User: The target is a DUF2917 family protein from Betaproteobacteria, possibly just one domain of it: MDLRTESAVLELQPGQVIALDDAQGTSVRARCGALWLTEEGQTQDFVLGAGERRVIASRGRTLIQAMQTSWVSIRPTQFA

The starting binder is an antibody Fv, numbered sequentially along each chain: VH: QVQLVQSGAEVKKPGSSVKVSCKASGYTFTSAFYNWVRQAPGQGLEWMGRVYPGAGYTDYAEKFKKRVTITADKSTSTAYMELSSLRSEDTAVYYCARAEKNDPALDYWGQGTLVTVSS VL: EIVLTQSPDFQSVTPKEKVTITCSANSAVFKVYWYQQKPDQSPKLWVHGTSNLESGVPSRFSGSGSGTDFTLTINSLEAEDAATYYCHHNSALSSTFGGGTKVEIK

Backbone model:
Amino acid sequence: MDLRTESAVLELQPGQVIALDDAQGTSVRARCGALWLTEEGQTQDFVLGAGERRVIASRGRTLIQAMQTSWVSIRPTQFA
Amino acid sequence: QVQLVQSGAEVKKPGSSVKVSCKASGYTFTSAFYNWVRQAPGQGLEWMGRVYPGAGYTDYAEKFKKRVTITADKSTSTAYMELSSLRSEDTAVYYCARAEKNDPALDYWGQGTLVTVSS
Amino acid sequence: EIVLTQSPDFQSVTPKEKVTITCSANSAVFKVYWYQQKPDQSPKLWVHGTSNLESGVPSRFSGSGSGTDFTLTINSLEAEDAATYYCHHNSALSSTFGGGTKVEIK
């Protein structure tokens, strides 16, 4: 059985925000630029520079905000 | 040991500029944000801006945006804050404070630098 | 831009009594940080991520809240707790402090 992962690549201008709800397990990668990730229920926030990624840990709301012009990949959770 | 050591007190005339330094030691300089926070006598804390030397990112509070310049020198592990067009209202203690890249709390603070603006 | 409003500005409290400090945001945030500042000293990180006490902070302190409303509580005030307390919000293009709450021993 072949399970496929689809991802979105988005360009964000400084201050633009992506909101994700109930996205635990979703992978977020900064292709370039810098992203600020904040997750409801997490004590830390995360800054992703070029090439860095984080897998969302929270089941609540996650905000991904660009600190500078950024290209972001978002890969949803999948099962094999 | 994490340490932030700031330059000494300064007395300035209105209309001039001041540049305060913040020397970091005990960790990788480029792994953190360096925040500038001021406190006028008897007043609260006021965030001015920050620099992230790891990616060259800077960010300024709107109130200070036209008068403040925040920089970092990776070769000396030193952050700088320069405030221009000084007024008597700018008399304050100026702090630098660290936030680790993945932890926005200001976990270590410099000793503060008193800047006095008087004619 | 996030604005944090602390209340009250000032409290004079009898030893052993409860202190409650509030921090209200003009729009929802996920977490705030609390700092303690004593006279002539730099602020110190006191409560991390709304409710997590920093190392060395006595268990009589607690932090709570969500959305727009956050609270720092001292269950039984001790003399060494007399200080000014600030709440703080930090995000990609915004970092801001509340106005502070000065706590004194009555």

Where does it sit?

Reply: It covers target strand residues including W36, T38, V47 and Q65, the loop around T43 and D45, and loop residue M67. Every structure and outcome here is computed, and none is measured. Each step is compared with the running best, initially this design.

User: Could heavy-chain K101Y cost the binder some of its grip?

Reply: Yes, the predicted grip loosens sharply. This CDR-H3 lysine lies against target V47, hydrogen-bonds to its backbone and forms a salt bridge with target E52. Tyrosine lacks that charge, a plausible cause, but the mutant yields no reliable bound structure to inspect.

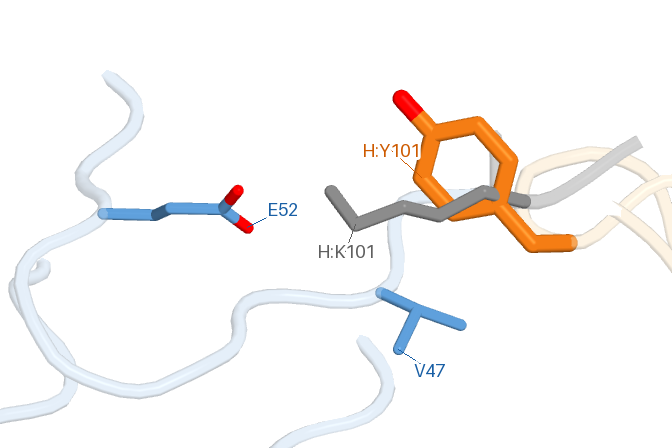
Heavy-chain K101Y near target V47 and E52, with the old side chain gray, the new one orange and target residues blue. Dashes in these pictures mark polar contacts in a single prediction; the text goes by what most predictions agree on, which may be fewer bonds.

User: Before I put light-chain S91R on the order sheet, does it hurt binding?

Reply: No, it is predicted to help, and it joins the running best. In CDR-L3, serine grazes target W36 and Q65, while arginine also reaches T38 and L63. Longer reach may help, though such faint contacts explain little.

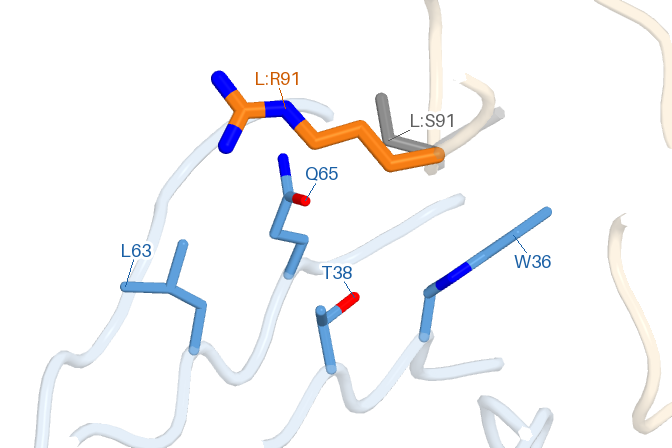
Light-chain S91R near target W36, T38, L63 and Q65.

User: If the binder carried light-chain L93F, would binding get stronger?

Reply: Yes, predicted binding strengthens, so the mutation is kept. The CDR-L3 leucine only skims the target, whereas phenylalanine rests against target P14, G15 and M67. Its broad ring probably covers this nonpolar patch better. Hydrogen bonds also appear from the heavy-chain A55 backbone to target Q68, and from light-chain K31 to the target E39 backbone.

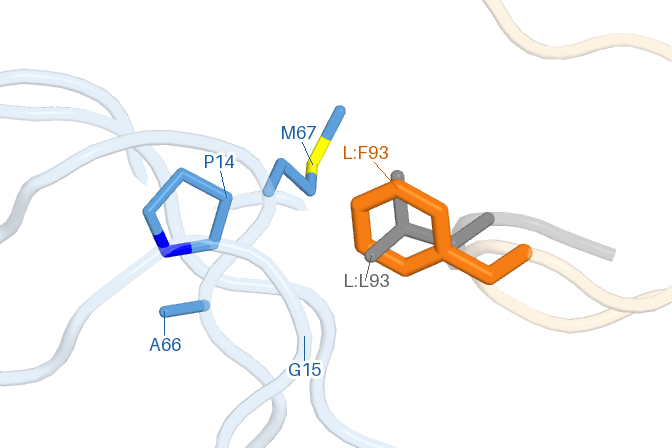
Light-chain L93F near target P14, G15, A66 and M67.

User: True or false: light-chain F30I makes it a weaker binder.

Reply: True, it is predicted to be weaker. The CDR-L1 phenylalanine spans target T38, E39, E40, R61 and L63. Isoleucine misses E39, and both newly gained hydrogen bonds vanish, along with one from heavy-chain N102 to target Q44. The wider ring may steady the whole fit, so it stays.

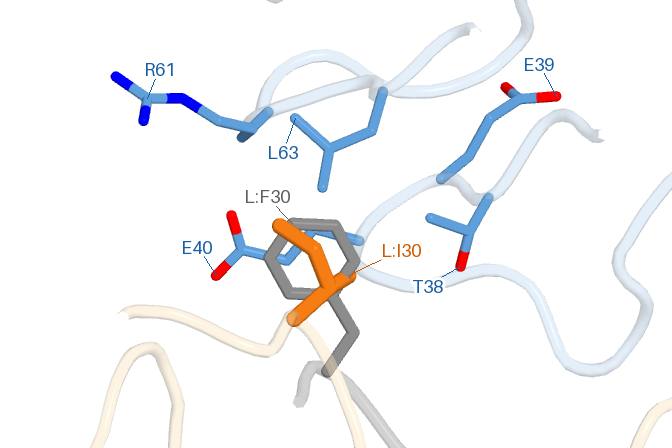
Light-chain F30I near target T38, E39, E40, R61 and L63.

User: Does light-chain N52T hurt binding?

Reply: No, predicted binding is essentially unchanged, and the mutation is not kept. Either residue at this CDR-L2 position just brushes target T43, so little seems at stake.

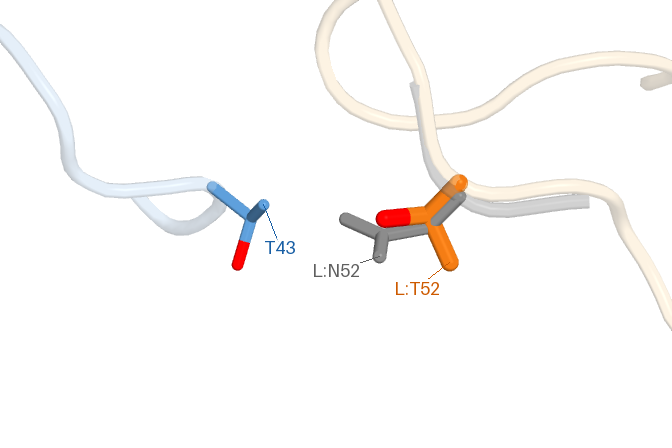
Light-chain N52T near target T43.

User: Could light-chain Y33S loosen the grip?

Reply: No, the modelled grip stays as before, as does the running best. Serine gives up the CDR-L1 tyrosine's faint touch on target T43. Heavy-chain P104 leaves target W36 and light-chain H48 leaves target T43, but light-chain N52 gains a hydrogen bond to that threonine, perhaps compensating.

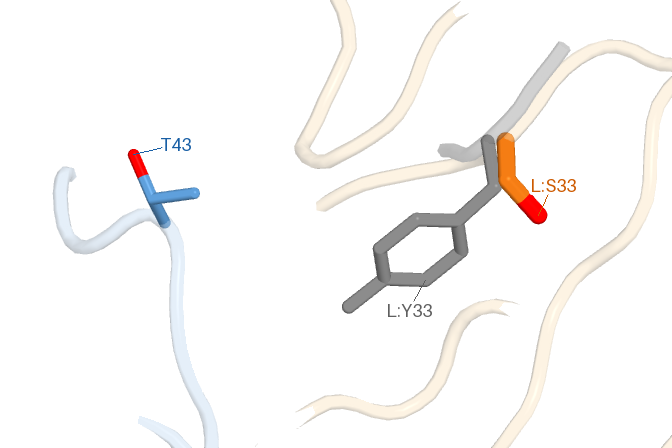
Light-chain Y33S near target T43.

User: Before I order light-chain N52S, does it hurt binding?

Reply: No, it is predicted to be neutral and is left out. Serine grazes target T43 as asparagine does, suggesting that this spot accepts various small polar side chains.

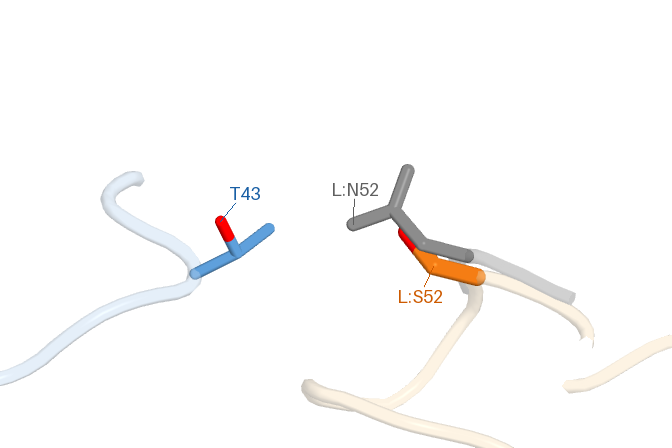
Light-chain N52S near target T43.

User: With heavy-chain P104A + light-chain Y33R + light-chain A92P, would binding get stronger?

Reply: No, predicted binding stays about the same, so the set is not adopted. Light-chain R33 forms a salt bridge with target D45, and heavy-chain K101 and D103 gain backbone bonds to the target. However, heavy-chain A104 in CDR-H3 loses proline's contact with target W36. In CDR-L3, P92 gains target M67 but, lacking a backbone NH, drops alanine's hydrogen bond to target Q65. Gains and losses may cancel.

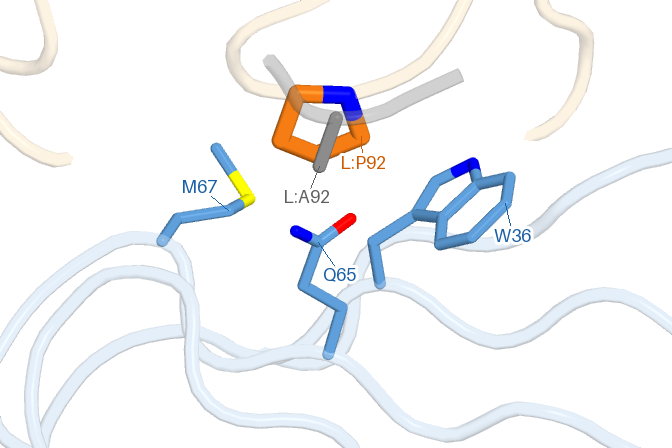
Light-chain A92P near target W36, Q65 and M67.

User: True or false: heavy-chain Y52T weakens binding.

Reply: True, predicted binding is much weaker, so tyrosine stays. This CDR-H2 ring only grazes target V47 and M67, and threonine makes no lasting contact. Yet heavy-chain F33 also loses target M67, and heavy-chain A55 loses its bond to target Q68. The ring may hold its neighbours in position.

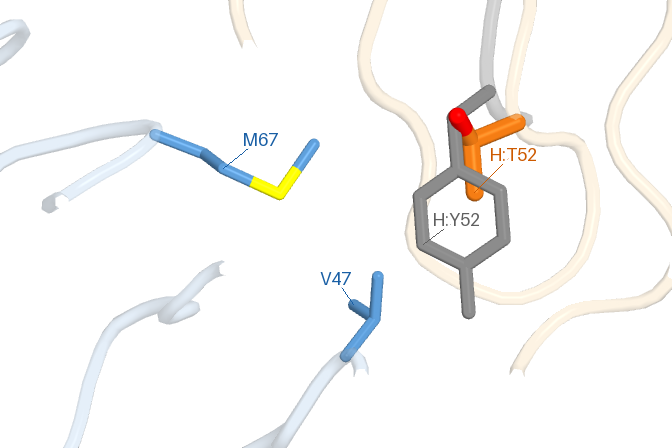
Heavy-chain Y52T near target V47 and M67.

User: Does heavy-chain E100D + heavy-chain P104A + light-chain A92P hurt binding?

Reply: No, it is predicted to help, and all three enter the running best. Heavy-chain A104 keeps target W36 and D45. Light-chain P92 gives up the hydrogen bond to target Q65 but nestles against W36, Q65 and M67. Heavy-chain K101 and D103 pair backbone to backbone with target V47 and D45, though some other contacts go.

Neither glutamate nor aspartate at heavy-chain 100 holds a target contact, so any effect there is probably on the shape of CDR-H3. No single mutation can take the credit.

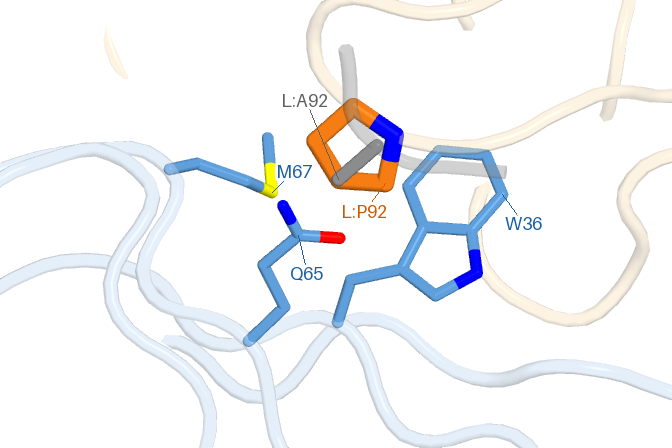
Light-chain A92P near target W36, Q65 and M67.

User: Could heavy-chain A55Y + light-chain K31T + light-chain R91V cost some grip?

Reply: Yes, the predicted grip loosens greatly, and the set is dropped. In CDR-H2, Y55 trades the bond to target Q68 for contacts with target A34 and G49. In CDR-L1, T31 loses lysine's salt bridge to target D45 and its bonds to the target E39 and Q42 backbones. Light-chain V91 loses the packing on target T38 and hydrogen bond to Q65 that arginine now makes. Lost polar contacts are a likely cause, but the blame cannot be divided.

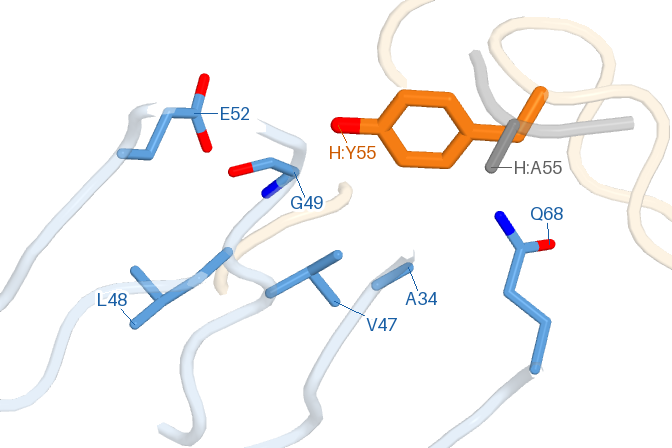
Heavy-chain A55Y near target A34, V47, G49, E52 and Q68.

User: Before I order light-chain Y33R alone, does it hurt binding?

Reply: No, it is predicted to be neutral and is not carried forward. Where tyrosine skims the target, arginine bonds to the target T43 backbone and forms a salt bridge with D45. Meanwhile, light-chain N90 and R91 lose their packing on target W36 and T38. Light-chain K31 already pairs with that aspartate, so a second charge may add little.

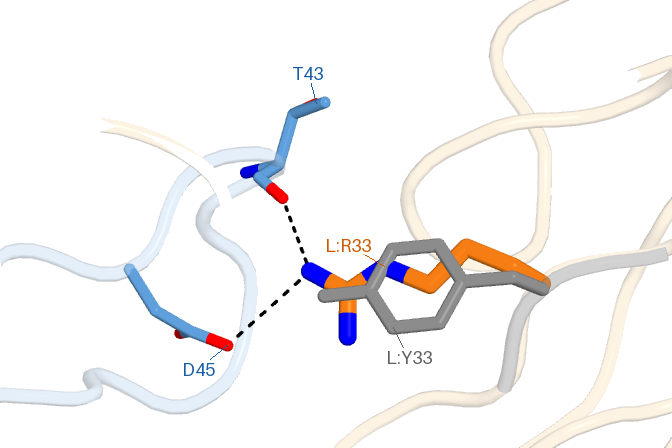
Light-chain Y33R near target T43 and D45.

User: If the binder carried heavy-chain D103T, would binding get stronger?

Reply: No, it is predicted to weaken, so aspartate stays. The backbone pairing with target D45 fades to a light touch, and heavy-chain K101 loses a hydrogen bond to target V47. Branched threonine may disturb the CDR-H3 shape that aligns these bonds.

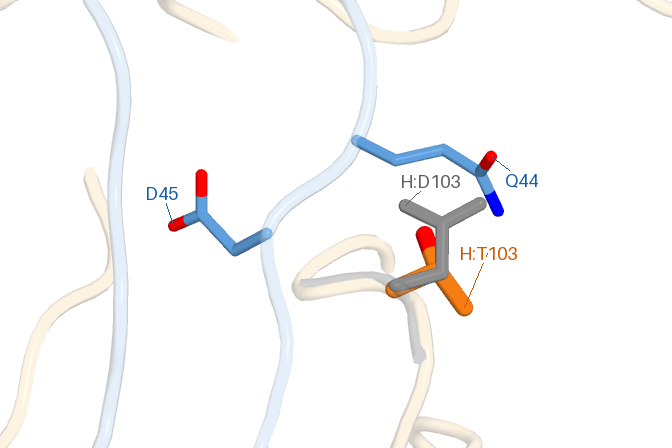
Heavy-chain D103T near target Q44 and D45.

User: True or false: light-chain R91G makes it a weaker binder.

Reply: True, predicted binding falls, and arginine is retained. Glycine merely brushes target W36, giving up the packing on T38 and the bond to Q65, while light-chain P92 loses target M67. Together with the serine result, this suggests that a long, hydrogen-bonding side chain suits the position.

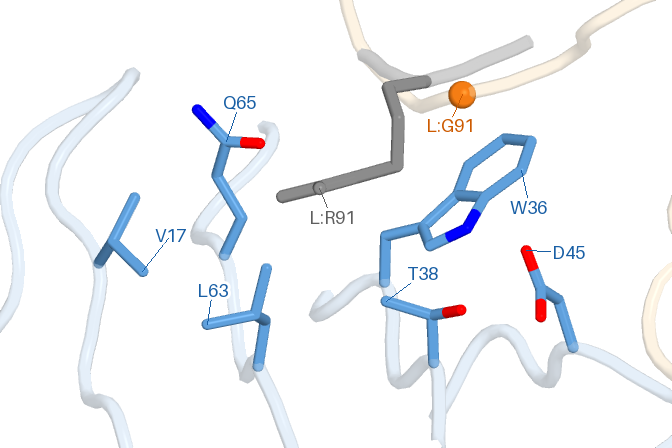
Light-chain R91G near target W36, T38, L63 and Q65.

User: Does heavy-chain Y52R hurt binding?

Reply: Yes, it hurts predicted binding badly and is discarded. Tyrosine now sits firmly against target V47, which arginine only grazes. As with threonine, the bond from heavy-chain A55 to target Q68 disappears. Length alone apparently cannot replace the ring's flat, rigid surface.

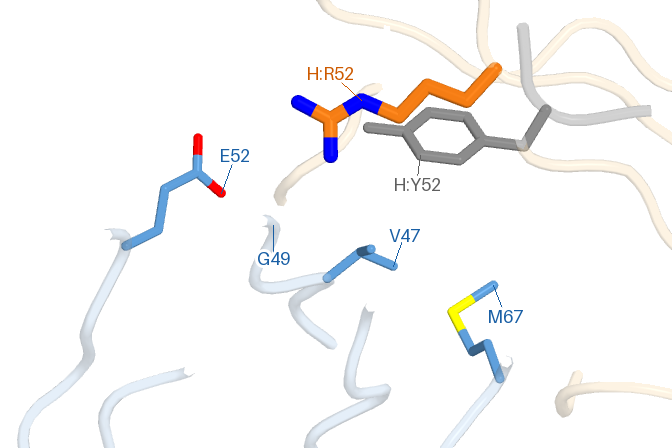
Heavy-chain Y52R near target V47 and M67.

User: Could light-chain N52T cost any grip on the current running best?

Reply: No, the computed grip holds, and asparagine stays. It now hydrogen-bonds to target T43, but threonine does too, which probably makes them interchangeable.

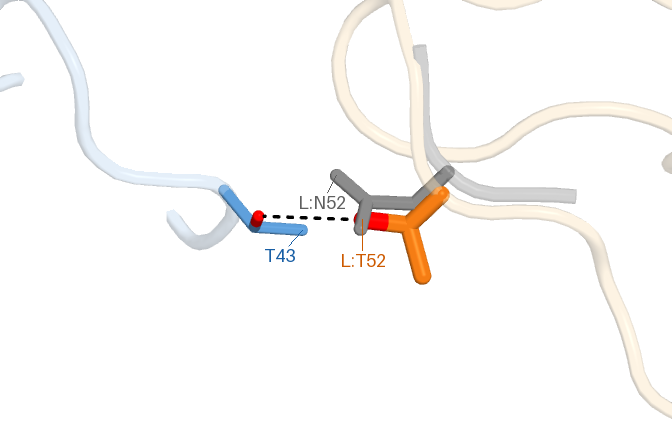
Light-chain N52T near target T43.

User: Before I order light-chain G49S, does it hurt binding?

Reply: No, it is predicted to be neutral, leaving the running best unchanged. Glycine in CDR-L2 hardly meets target T43, while serine presses against it and bonds to its backbone. However, light-chain H48 loses that threonine and light-chain K31 loses its bond to target E39, possibly offsetting the gain.

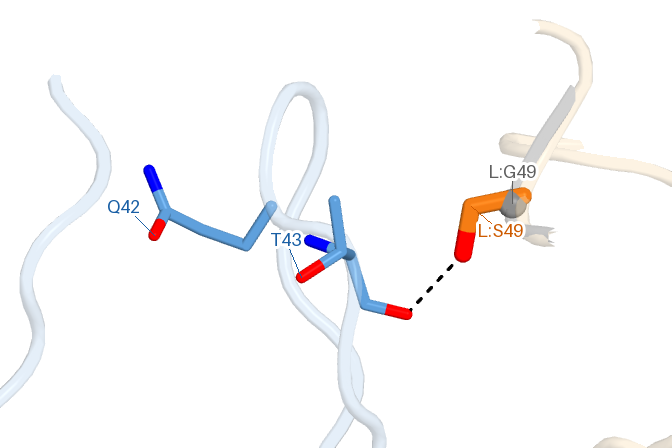
Light-chain G49S near target Q42 and T43.

User: Which design is best overall?

Reply: The one carrying heavy-chain E100D + P104A and light-chain S91R + A92P + L93F. It is predicted to bind far better than the start, with a confidently modelled interface: VH: QVQLVQSGAEVKKPGSSVKVSCKASGYTFTSAFYNWVRQAPGQGLEWMGRVYPGAGYTDYAEKFKKRVTITADKSTSTAYMELSSLRSEDTAVYYCARADKNDAALDYWGQGTLVTVSS VL: EIVLTQSPDFQSVTPKEKVTITCSANSAVFKVYWYQQKPDQSPKLWVHGTSNLESGVPSRFSGSGSGTDFTLTINSLEAEDAATYYCHHNRPFSSTFGGGTKVEIK

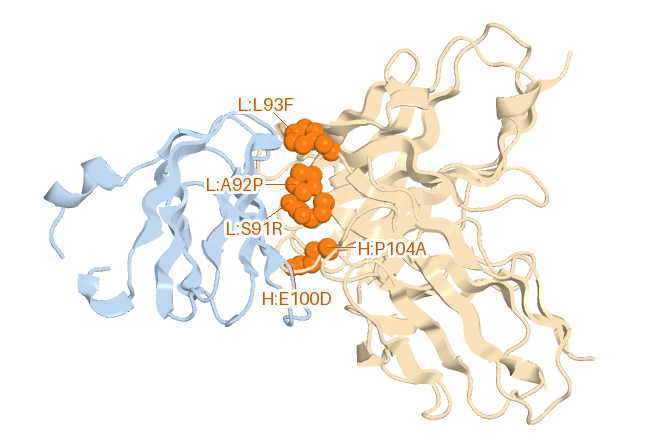
The final complex, with the target pale blue, the binder pale orange and side chains that differ from the start as orange spheres.

User: What does this target want from a binder?

Reply: The predictions favor aromatic rings at three places: light-chain F30 across target T38, R61 and L63, light-chain F93 over target P14, G15 and M67, and heavy-chain Y52 against target V47. Compact heavy-chain A104 and light-chain P92 suit target W36, though they are favored only as a set with heavy-chain D100.

They also favor long, positive side chains: heavy-chain K101 for target E52, light-chain R91 for target T38 and Q65, and probably light-chain K31 for target D45. CDR-H3, with D103 retained, should keep its backbone paired with target D45 and V47.

They argue against replacing those rings, giving up heavy-chain K101 or shortening light-chain R91. Mutations at light-chain 33, 49 and 52, around target T43, bring no predicted gain, even when they add a hydrogen bond or salt bridge.